Q: How can a small helical protein grip a surface rich in charged side chains and loop backbone, groups that water already satisfies? The site in question lies on a DUF6086 family protein from Actinomycetes.

The target sequence is: MSQYYEMDGETLWNPATGVSRLFLRQVADFEAELGLPSGIGPMTGDESELDAVAFGAFVKALSAWYQGLHHPVLRALSEGFVVAVLALADRAGTAWGEDVSDPQLRERVPELLRSMAR

The starting binder, of 94 residues, is: SNESPEEAAERLLRVMAASKITDPEVKKHVEREINPLVKAAKNPKVSAEEFLTKLDNFKDDKEEIVAAHPEYRDDAEEVLEAYEESVEAAIRAQ

The predicted pose of the binder on its target:
């Protein structure tokens, strides 16, 4: 059944199970790529608790990593995850806008937020 | 048809309480969905698209419930109908 991403008693995102499982696999992959914990907790009872401090650090590192990419295929493979993380950051009240100058990211985050169920 | 989000949530609770759905994971999931719909209905930042995505997710959840518990089919359909009405009430409140 659908799962919940929460921070400080607020539901930030309630995706379908398949979406959530794919997202968490990507989270683990990018934690390994960046050498950082994401602050996105494991699913316990279909709930993941976000740690605001760790998540903020992850958002900064992921944003910088993505905007430093030169390889167009790697950018294409990563963009969707980066947009989803930034949308989640926006829901969490995590500052992301001053770190992100990429116009495609800035356009796509509000677009995704319209469909991100909470 | 003219229910408030709060009235629709109360009816969803009554439908769930009258149902033969006793599996604790299923009950927990459905009951957890009720208050967020009422809260989201009061939040002007929540779009109609978000509510429709929640409804689509709940339809998928209903199919998973019925696949695991075929005996729940009729009750699960009644719960889904009540949930749809809660979503519609939330959208109208925006």

A: The binder has to repay the loss of that water with well-placed polar partners and close packing. Every structure and binding effect discussed here is computed, not measured. Each step alters the binder and is compared with the template, the best design up to that point.

Q: The first step puts methionine in place of Lys54, on the binder's third helix. The lysine hydrogen-bonds to target Asn14 and rests against target Ala117 and Arg118. What happens?

A: Predicted affinity decreases sharply, and no reliable bound arrangement emerges. Methionine offers similar reach but no charged amino group, so the lysine's tip probably matters.

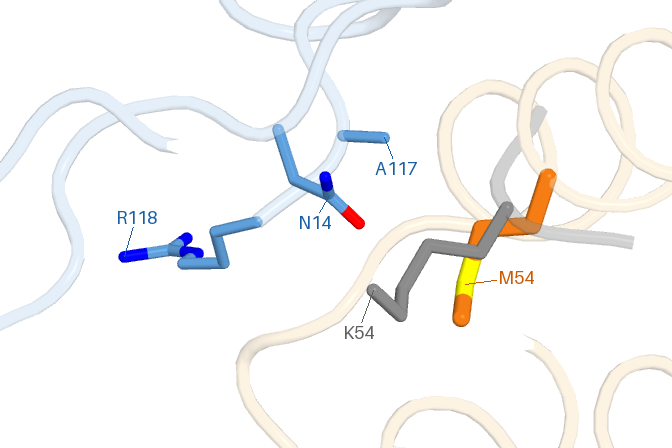
Methionine in place of Lys54 near target Asn14, Ala117 and Arg118, with the old side chain gray, the new one orange and target residues blue. Here and below, any dashes link polar atoms that lie close in one sampled model; only those that persist from model to model count as bonds in the text.

Q: What about alanine in place of both Lys54 and His29? The histidine, on the second helix, lies against target Met1, Ser2 and Tyr4.

A: This is expected to be a much weaker binder, with no dependable placement. Both substitutions remove most of a contacting side chain, and their effects cannot be separated.

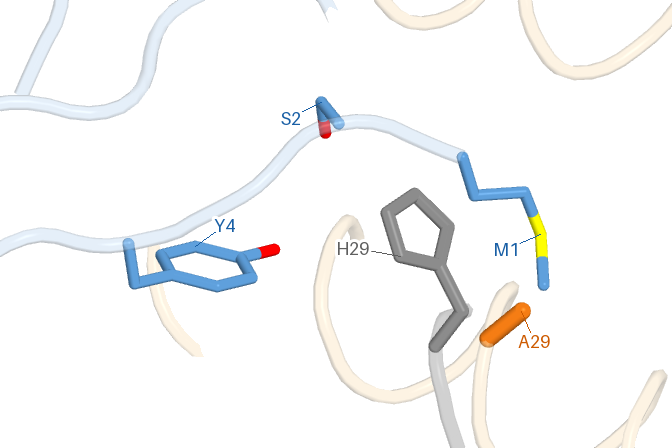
Alanine in place of His29, overlaid on the earlier design's pose, with target Met1, Ser2 and Tyr4.

Q: Next come isoleucine in place of Lys54 and threonine in place of Val46, a loop residue touching target Arg118.

A: Predicted affinity falls steeply and the docking is uncertain. Losing the lysine could be enough to explain it, which leaves threonine's effect unknown.

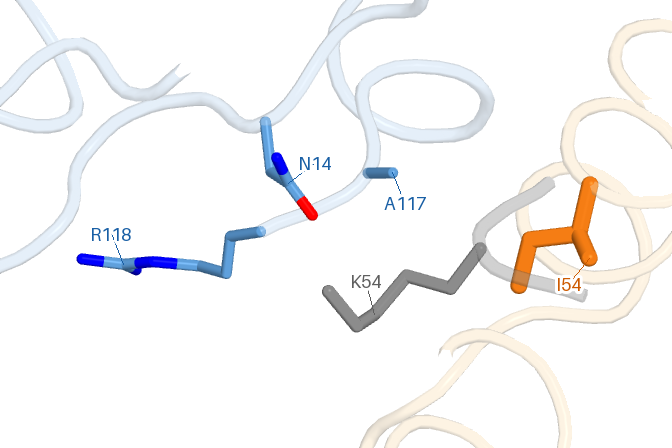
Isoleucine in place of Lys54, with target Asn14, Ala117 and Arg118.

Q: Take proline in place of Ser47 and leucine in place of Glu50. The loop serine hydrogen-bonds to the backbone of target Arg114. The glutamate, on the third helix, forms salt bridges with target Arg91 and Arg118, touches Met116 and shares a backbone hydrogen bond with Arg114.

A: Predicted affinity increases, and this becomes the template. Pro47 leans on target Arg114, while Leu50 gives up the salt bridges, keeps the backbone bond and contacts target Met116 and Ala117. Binder Glu33 also gains hydrogen bonds to target Ser2 and Asn14. Proline may stiffen the loop, though neither substitution can take the credit alone.

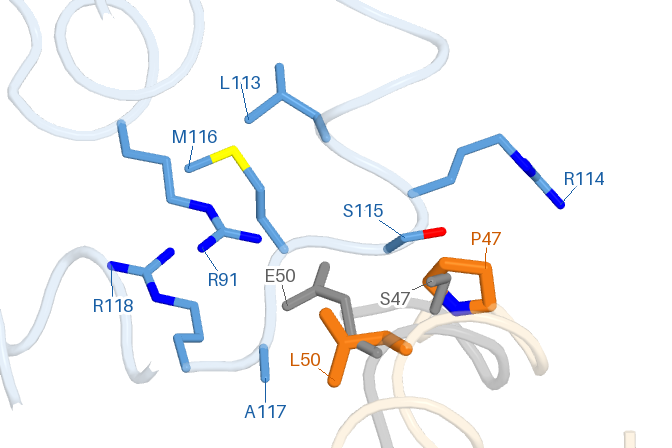
Proline in place of Ser47 and leucine in place of Glu50, with target Arg91 and Leu113 through Arg118.

Q: And leucine in place of Glu49, which lies along target Arg114 and forms a salt bridge with it?

A: A far weaker binder is expected. Leucine contacts target Ser115 instead and cannot pair with the arginine's charge, so this salt bridge seems valuable.

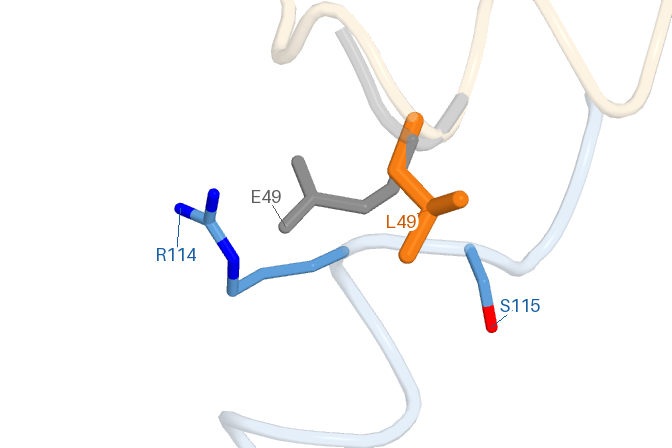
Leucine in place of Glu49, with target Arg114 and Ser115.

Q: On the second helix, Glu33 hydrogen-bonds to target Ser2, Tyr4 and Asn14. What does alanine in its place do?

A: Predicted affinity drops greatly, and the complex has no trustworthy geometry. The carboxylate probably ties those target groups together, which a methyl group cannot do.

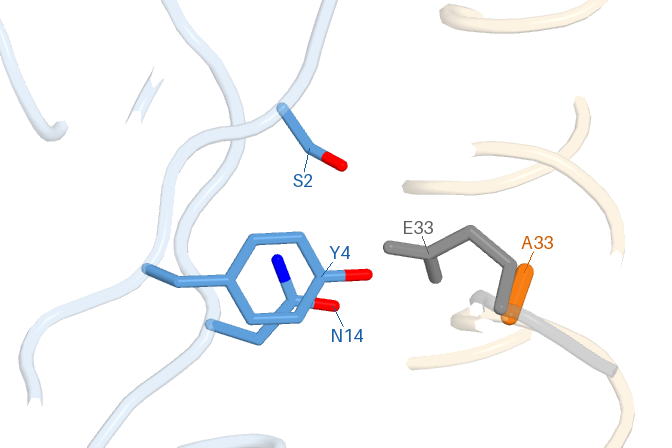
Alanine in place of Glu33, with target Ser2, Tyr4 and Asn14.

Q: How about aspartate in place of Asn35, a second-helix residue with no lasting target contact?

A: The design is expected to bind much more weakly, and its position is unresolved. Contacts do not explain this; the added charge might disturb the binder's own helix.

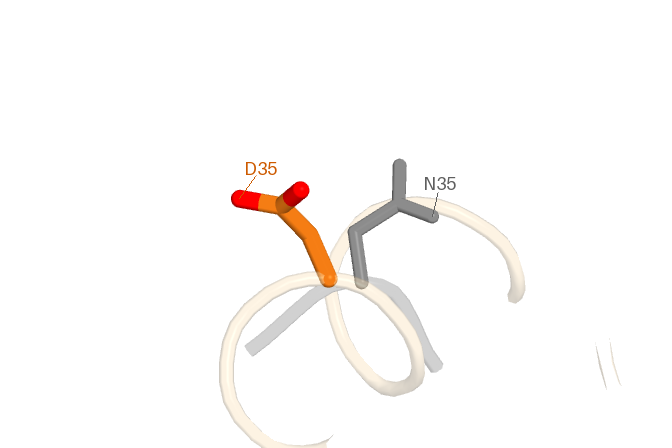
Aspartate in place of Asn35, with no target residue near enough to draw.

Q: In this template Lys54 rests against target Ala117. Suppose aspartate takes its place.

A: There is a large decrease in predicted affinity, without a credible docked structure. A short, negative side chain may be a poor neighbor for the target's chain end at Arg118.

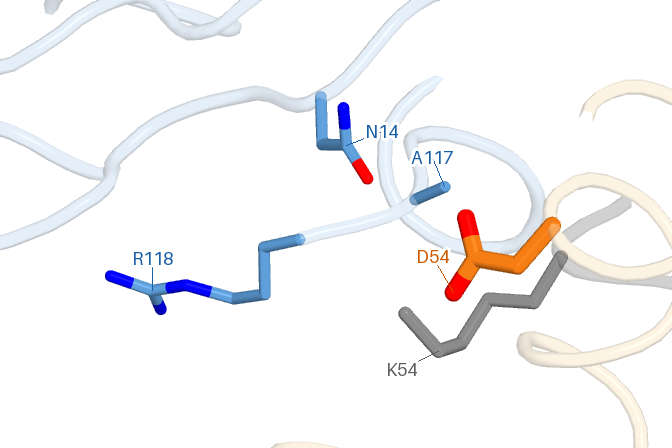
Aspartate in place of Lys54, overlaid on the earlier design's pose, with target Asn14, Ala117 and Arg118.

Q: Now consider methionine in place of Leu50, which touches target Met116 and Ala117 and bonds backbone to backbone with Arg114.

A: It is expected to be a stronger binder and is carried forward. Met50 keeps the same partners, while binder Lys54 loses touch with target Ala117. The contacts give no clear reason, though an unbranched chain may settle in more easily.

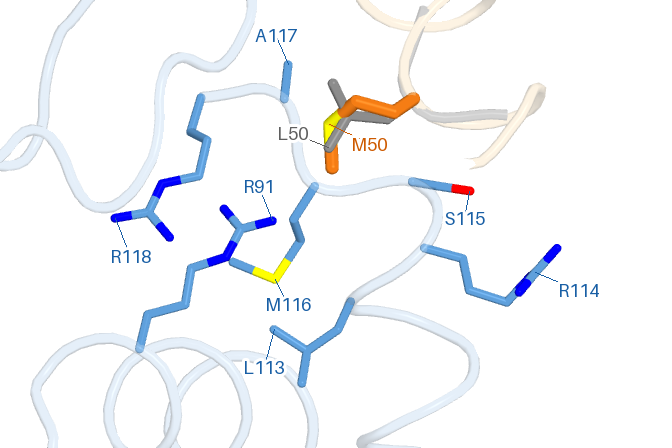
Methionine in place of Leu50, with target Arg91 and Leu113 through Arg118.

Q: What follows from glutamate in place of Asp60, which only grazes target Ala16 from the third helix?

A: Predicted affinity is essentially unchanged, so the template keeps aspartate. Glutamate grazes the same alanine, suggesting that extra length achieves little at this edge.

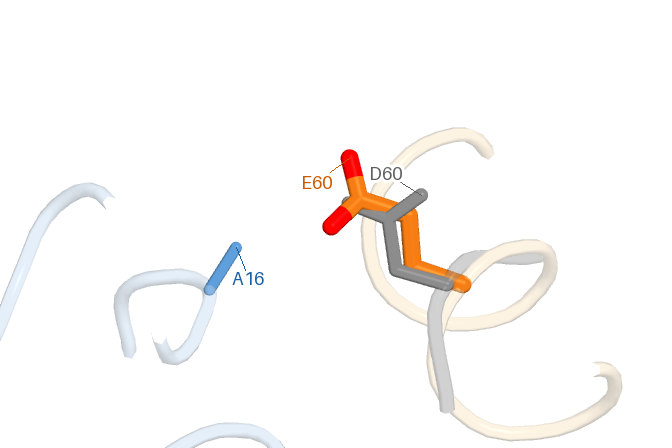
Glutamate in place of Asp60, with target Ala16.

Q: Pro36, in the second helix, just brushes target Arg118. What of glycine in its place?

A: Predicted affinity increases, giving a new template. Gly36 has no consistent target contact, but other binder residues shift. Arg32 gains a hydrogen bond to target Thr11, Glu64 gains one to target Thr17, and Lys54 returns to target Ala117. Packing is lost between Met50 and target Ala117, and between Glu64 and target Met1. Removing a rigid ring from the helix may let the binder seat itself differently.

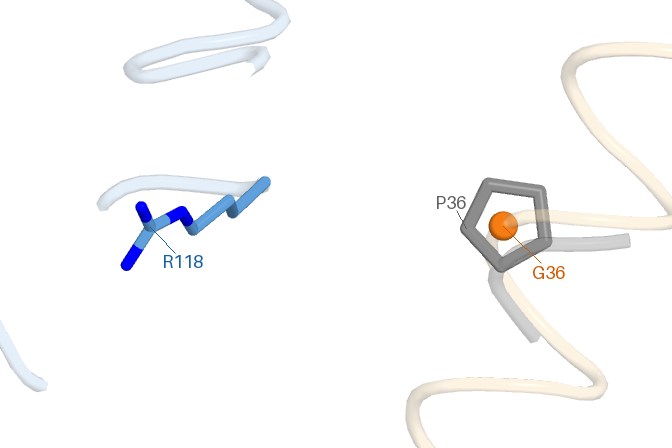
Glycine in place of Pro36, with target Arg118.

Q: Take methionine in place of Glu33 and valine in place of Asp61. Glu33 bonds to target Ser2, Tyr4 and Asn14. Asp61, on the third helix, lies against target Met1 and Ser2 and hydrogen-bonds to the serine's side chain and backbone.

A: The result is expected to be a much weaker binder, with no settled docking. Target Ser2 loses carboxylate partners from both helices, a plausible cause, though each substitution's share is unknown.

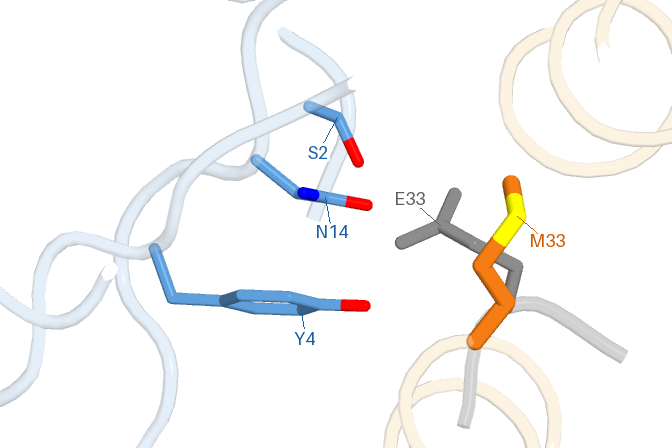
Methionine in place of Glu33, with target Ser2, Tyr4 and Asn14.

Q: What about arginine in place of Thr53 with glutamine in place of Lys54? The threonine nestles against target Ser115 and hydrogen-bonds to its backbone, and the lysine touches target Ala117.

A: Predicted affinity decreases heavily, and no placement is convincing. Arginine may crowd a close contact, and the lysine's charge is gone too; either could be responsible.

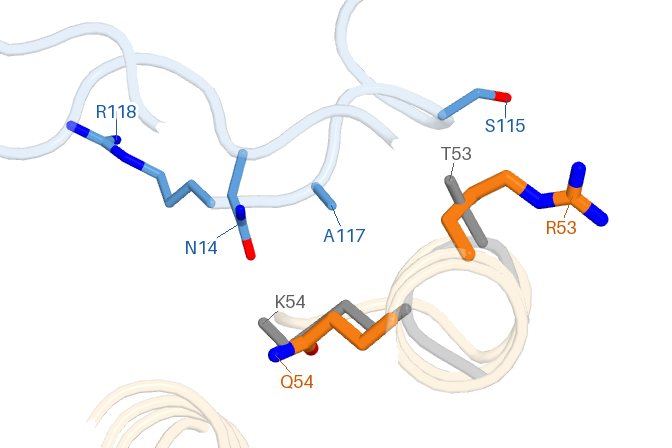
Arginine in place of Thr53 and glutamine in place of Lys54, with target Asn14, Ser115, Ala117 and Arg118.

Q: And tyrosine alone in place of Thr53, at that same contact with target Ser115?

A: A far weaker binder is predicted. Tyrosine touches the serine without the hydrogen bond. Binder Met50 gains contact with target Ala117 but loses its backbone bond to Arg114, and binder Glu49 and Lys54 lose packing. The bulky ring seems to push the neighboring contacts out of alignment.

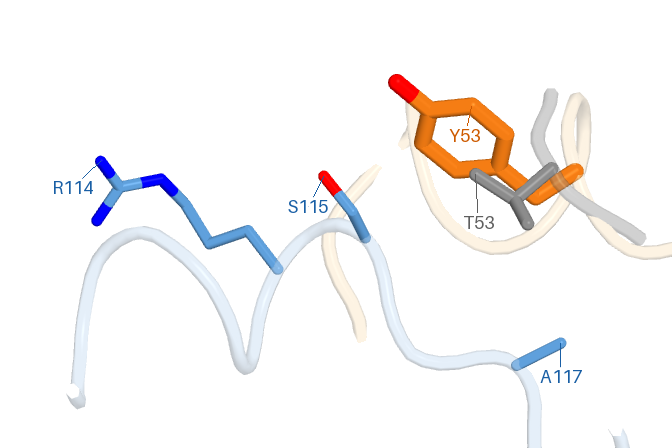
Tyrosine in place of Thr53, with target Arg114, Ser115 and Ala117.

Q: Consider tyrosine in place of Asp61, the partner of target Met1 and Ser2, plus alanine in place of Glu64, which hydrogen-bonds to target Thr17 and the backbone of Met1.

A: Predicted affinity decreases greatly, leaving the bound geometry in doubt. Together the substitutions strip acidic partners from the target's amino terminus, which probably loosens the grip there.

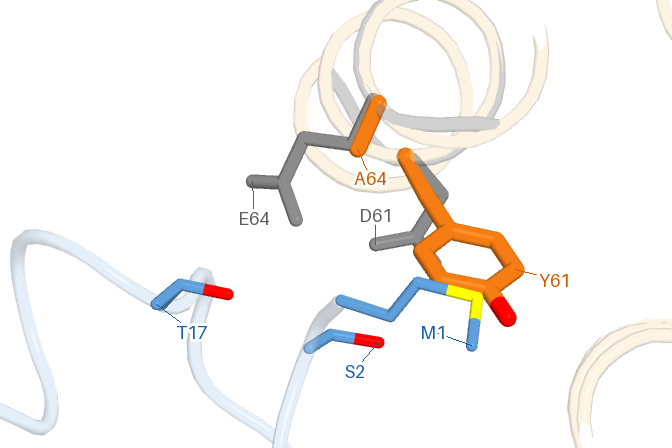
Tyrosine in place of Asp61 and alanine in place of Glu64, overlaid on the earlier design's pose, with target Met1, Ser2 and Thr17.

Q: How does isoleucine in place of Glu33 fare with leucine in place of Glu49? The former glutamate bonds to target Ser2, Tyr4 and Asn14, the latter pairs with target Arg114.

A: It is expected to be a weaker binder. Ile33 only skims the glutamate's old partners, and Leu49 lies against target Arg114 and Ser115 without a salt bridge. Binder His29 also loses contact with target Tyr4. Lost polar bonds are the likely cost, but the contacts do not show why the decline is milder than with Leu49 alone on an earlier template.

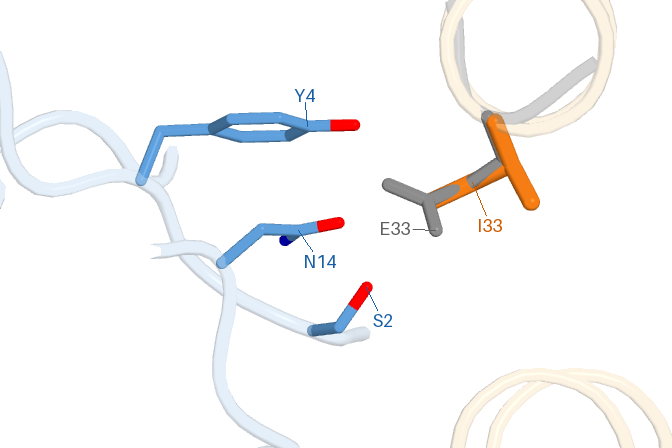
Isoleucine in place of Glu33, with target Ser2, Tyr4 and Asn14.

Q: Suppose proline goes in place of Asp61, where it meets target Met1 and hydrogen-bonds to Ser2.

A: Predicted affinity falls a long way. Proline retains only the Met1 contact. Binder His29 picks up contacts with target Asp46 and the Ser2 backbone, but binder Glu33 loses its bonds to target Tyr4 and Asn14. The missing carboxylate and a distorted helix could both contribute.

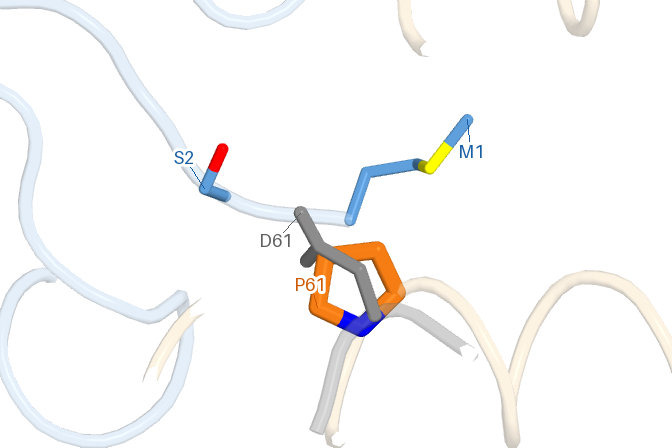
Proline in place of Asp61, with target Met1 and Ser2.

Q: What about threonine in place of Pro47, the loop residue leaning on target Arg114?

A: This is expected to be a much weaker binder. Threonine hardly reaches the arginine. Binder Lys54 regains its bond to target Asn14, but His29 and Arg32 lose theirs to target Ser2 and Thr11. Proline may therefore help orient the whole binder.

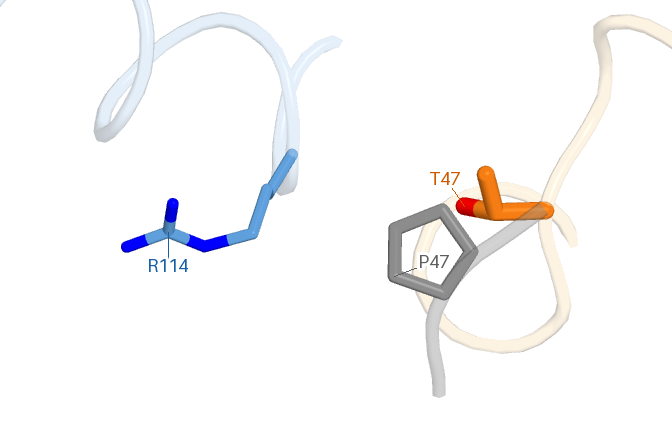
Threonine in place of Pro47, with target Arg114.

Q: And glutamate in place of Met50, which touches target Met116 and shares a backbone bond with Arg114?

A: Predicted affinity stays about level, and methionine remains. Glutamate keeps those contacts and restores the salt bridges to target Arg91 and Arg118, while binder Glu64 loses its bond to target Thr17. The bridges may only just repay the cost of shedding water. This hints that the earlier paired gain owed more to Pro47 than to removing this glutamate.

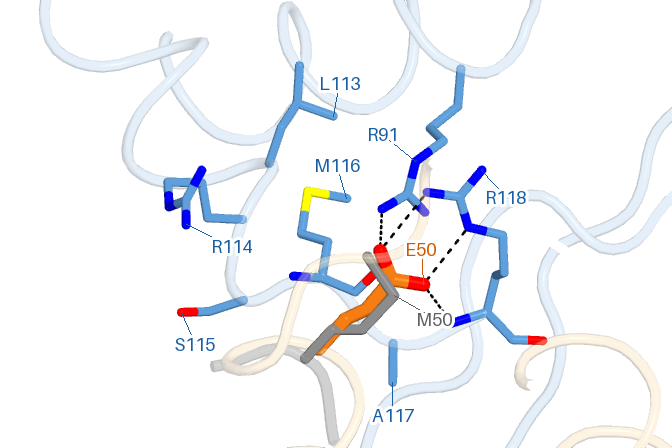
Glutamate in place of Met50, with target Arg91 and Leu113 through Arg118.

Q: Which design is best overall?

A: The one with glycine in place of Pro36, proline in place of Ser47 and methionine in place of Glu50. It is expected to be a far stronger binder than the start, and its interface is modelled with confidence.

Its sequence is: SNESPEEAAERLLRVMAASKITDPEVKKHVEREINGLVKAAKNPKVPAEMFLTKLDNFKDDKEEIVAAHPEYRDDAEEVLEAYEESVEAAIRAQ

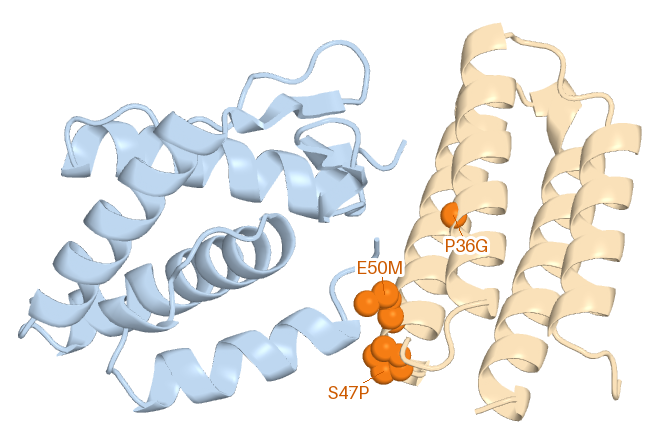
The final complex, with the target pale blue, the binder pale orange and side chains that differ from the start as orange spheres.

Q: What does this target want from a binder?

A: The predictions favor a grip on both ends of the target chain. Near the amino terminus, they favor carboxylates at binder positions 33 and 61 to hydrogen-bond with target Ser2, with Glu33 also reaching Tyr4 and Asn14. Binder His29, Arg32, Asn57, Glu64 and Ile65 support this patch, though none is tested alone.

Near the carboxyl terminus, they favor binder Pro47 and Glu49 against target Arg114, a small hydrogen-bonding residue such as Thr53 at target Ser115, and Lys54 beside target Ala117. Binder position 50 accepts unbranched methionine or glutamate, position 60 takes either acid, and glycine is preferred to proline at 36.

They disfavor hydrophobic replacements at binder positions 33, 49 and 54, bulk at 53, proline at 61, and aspartate at 35 or 54.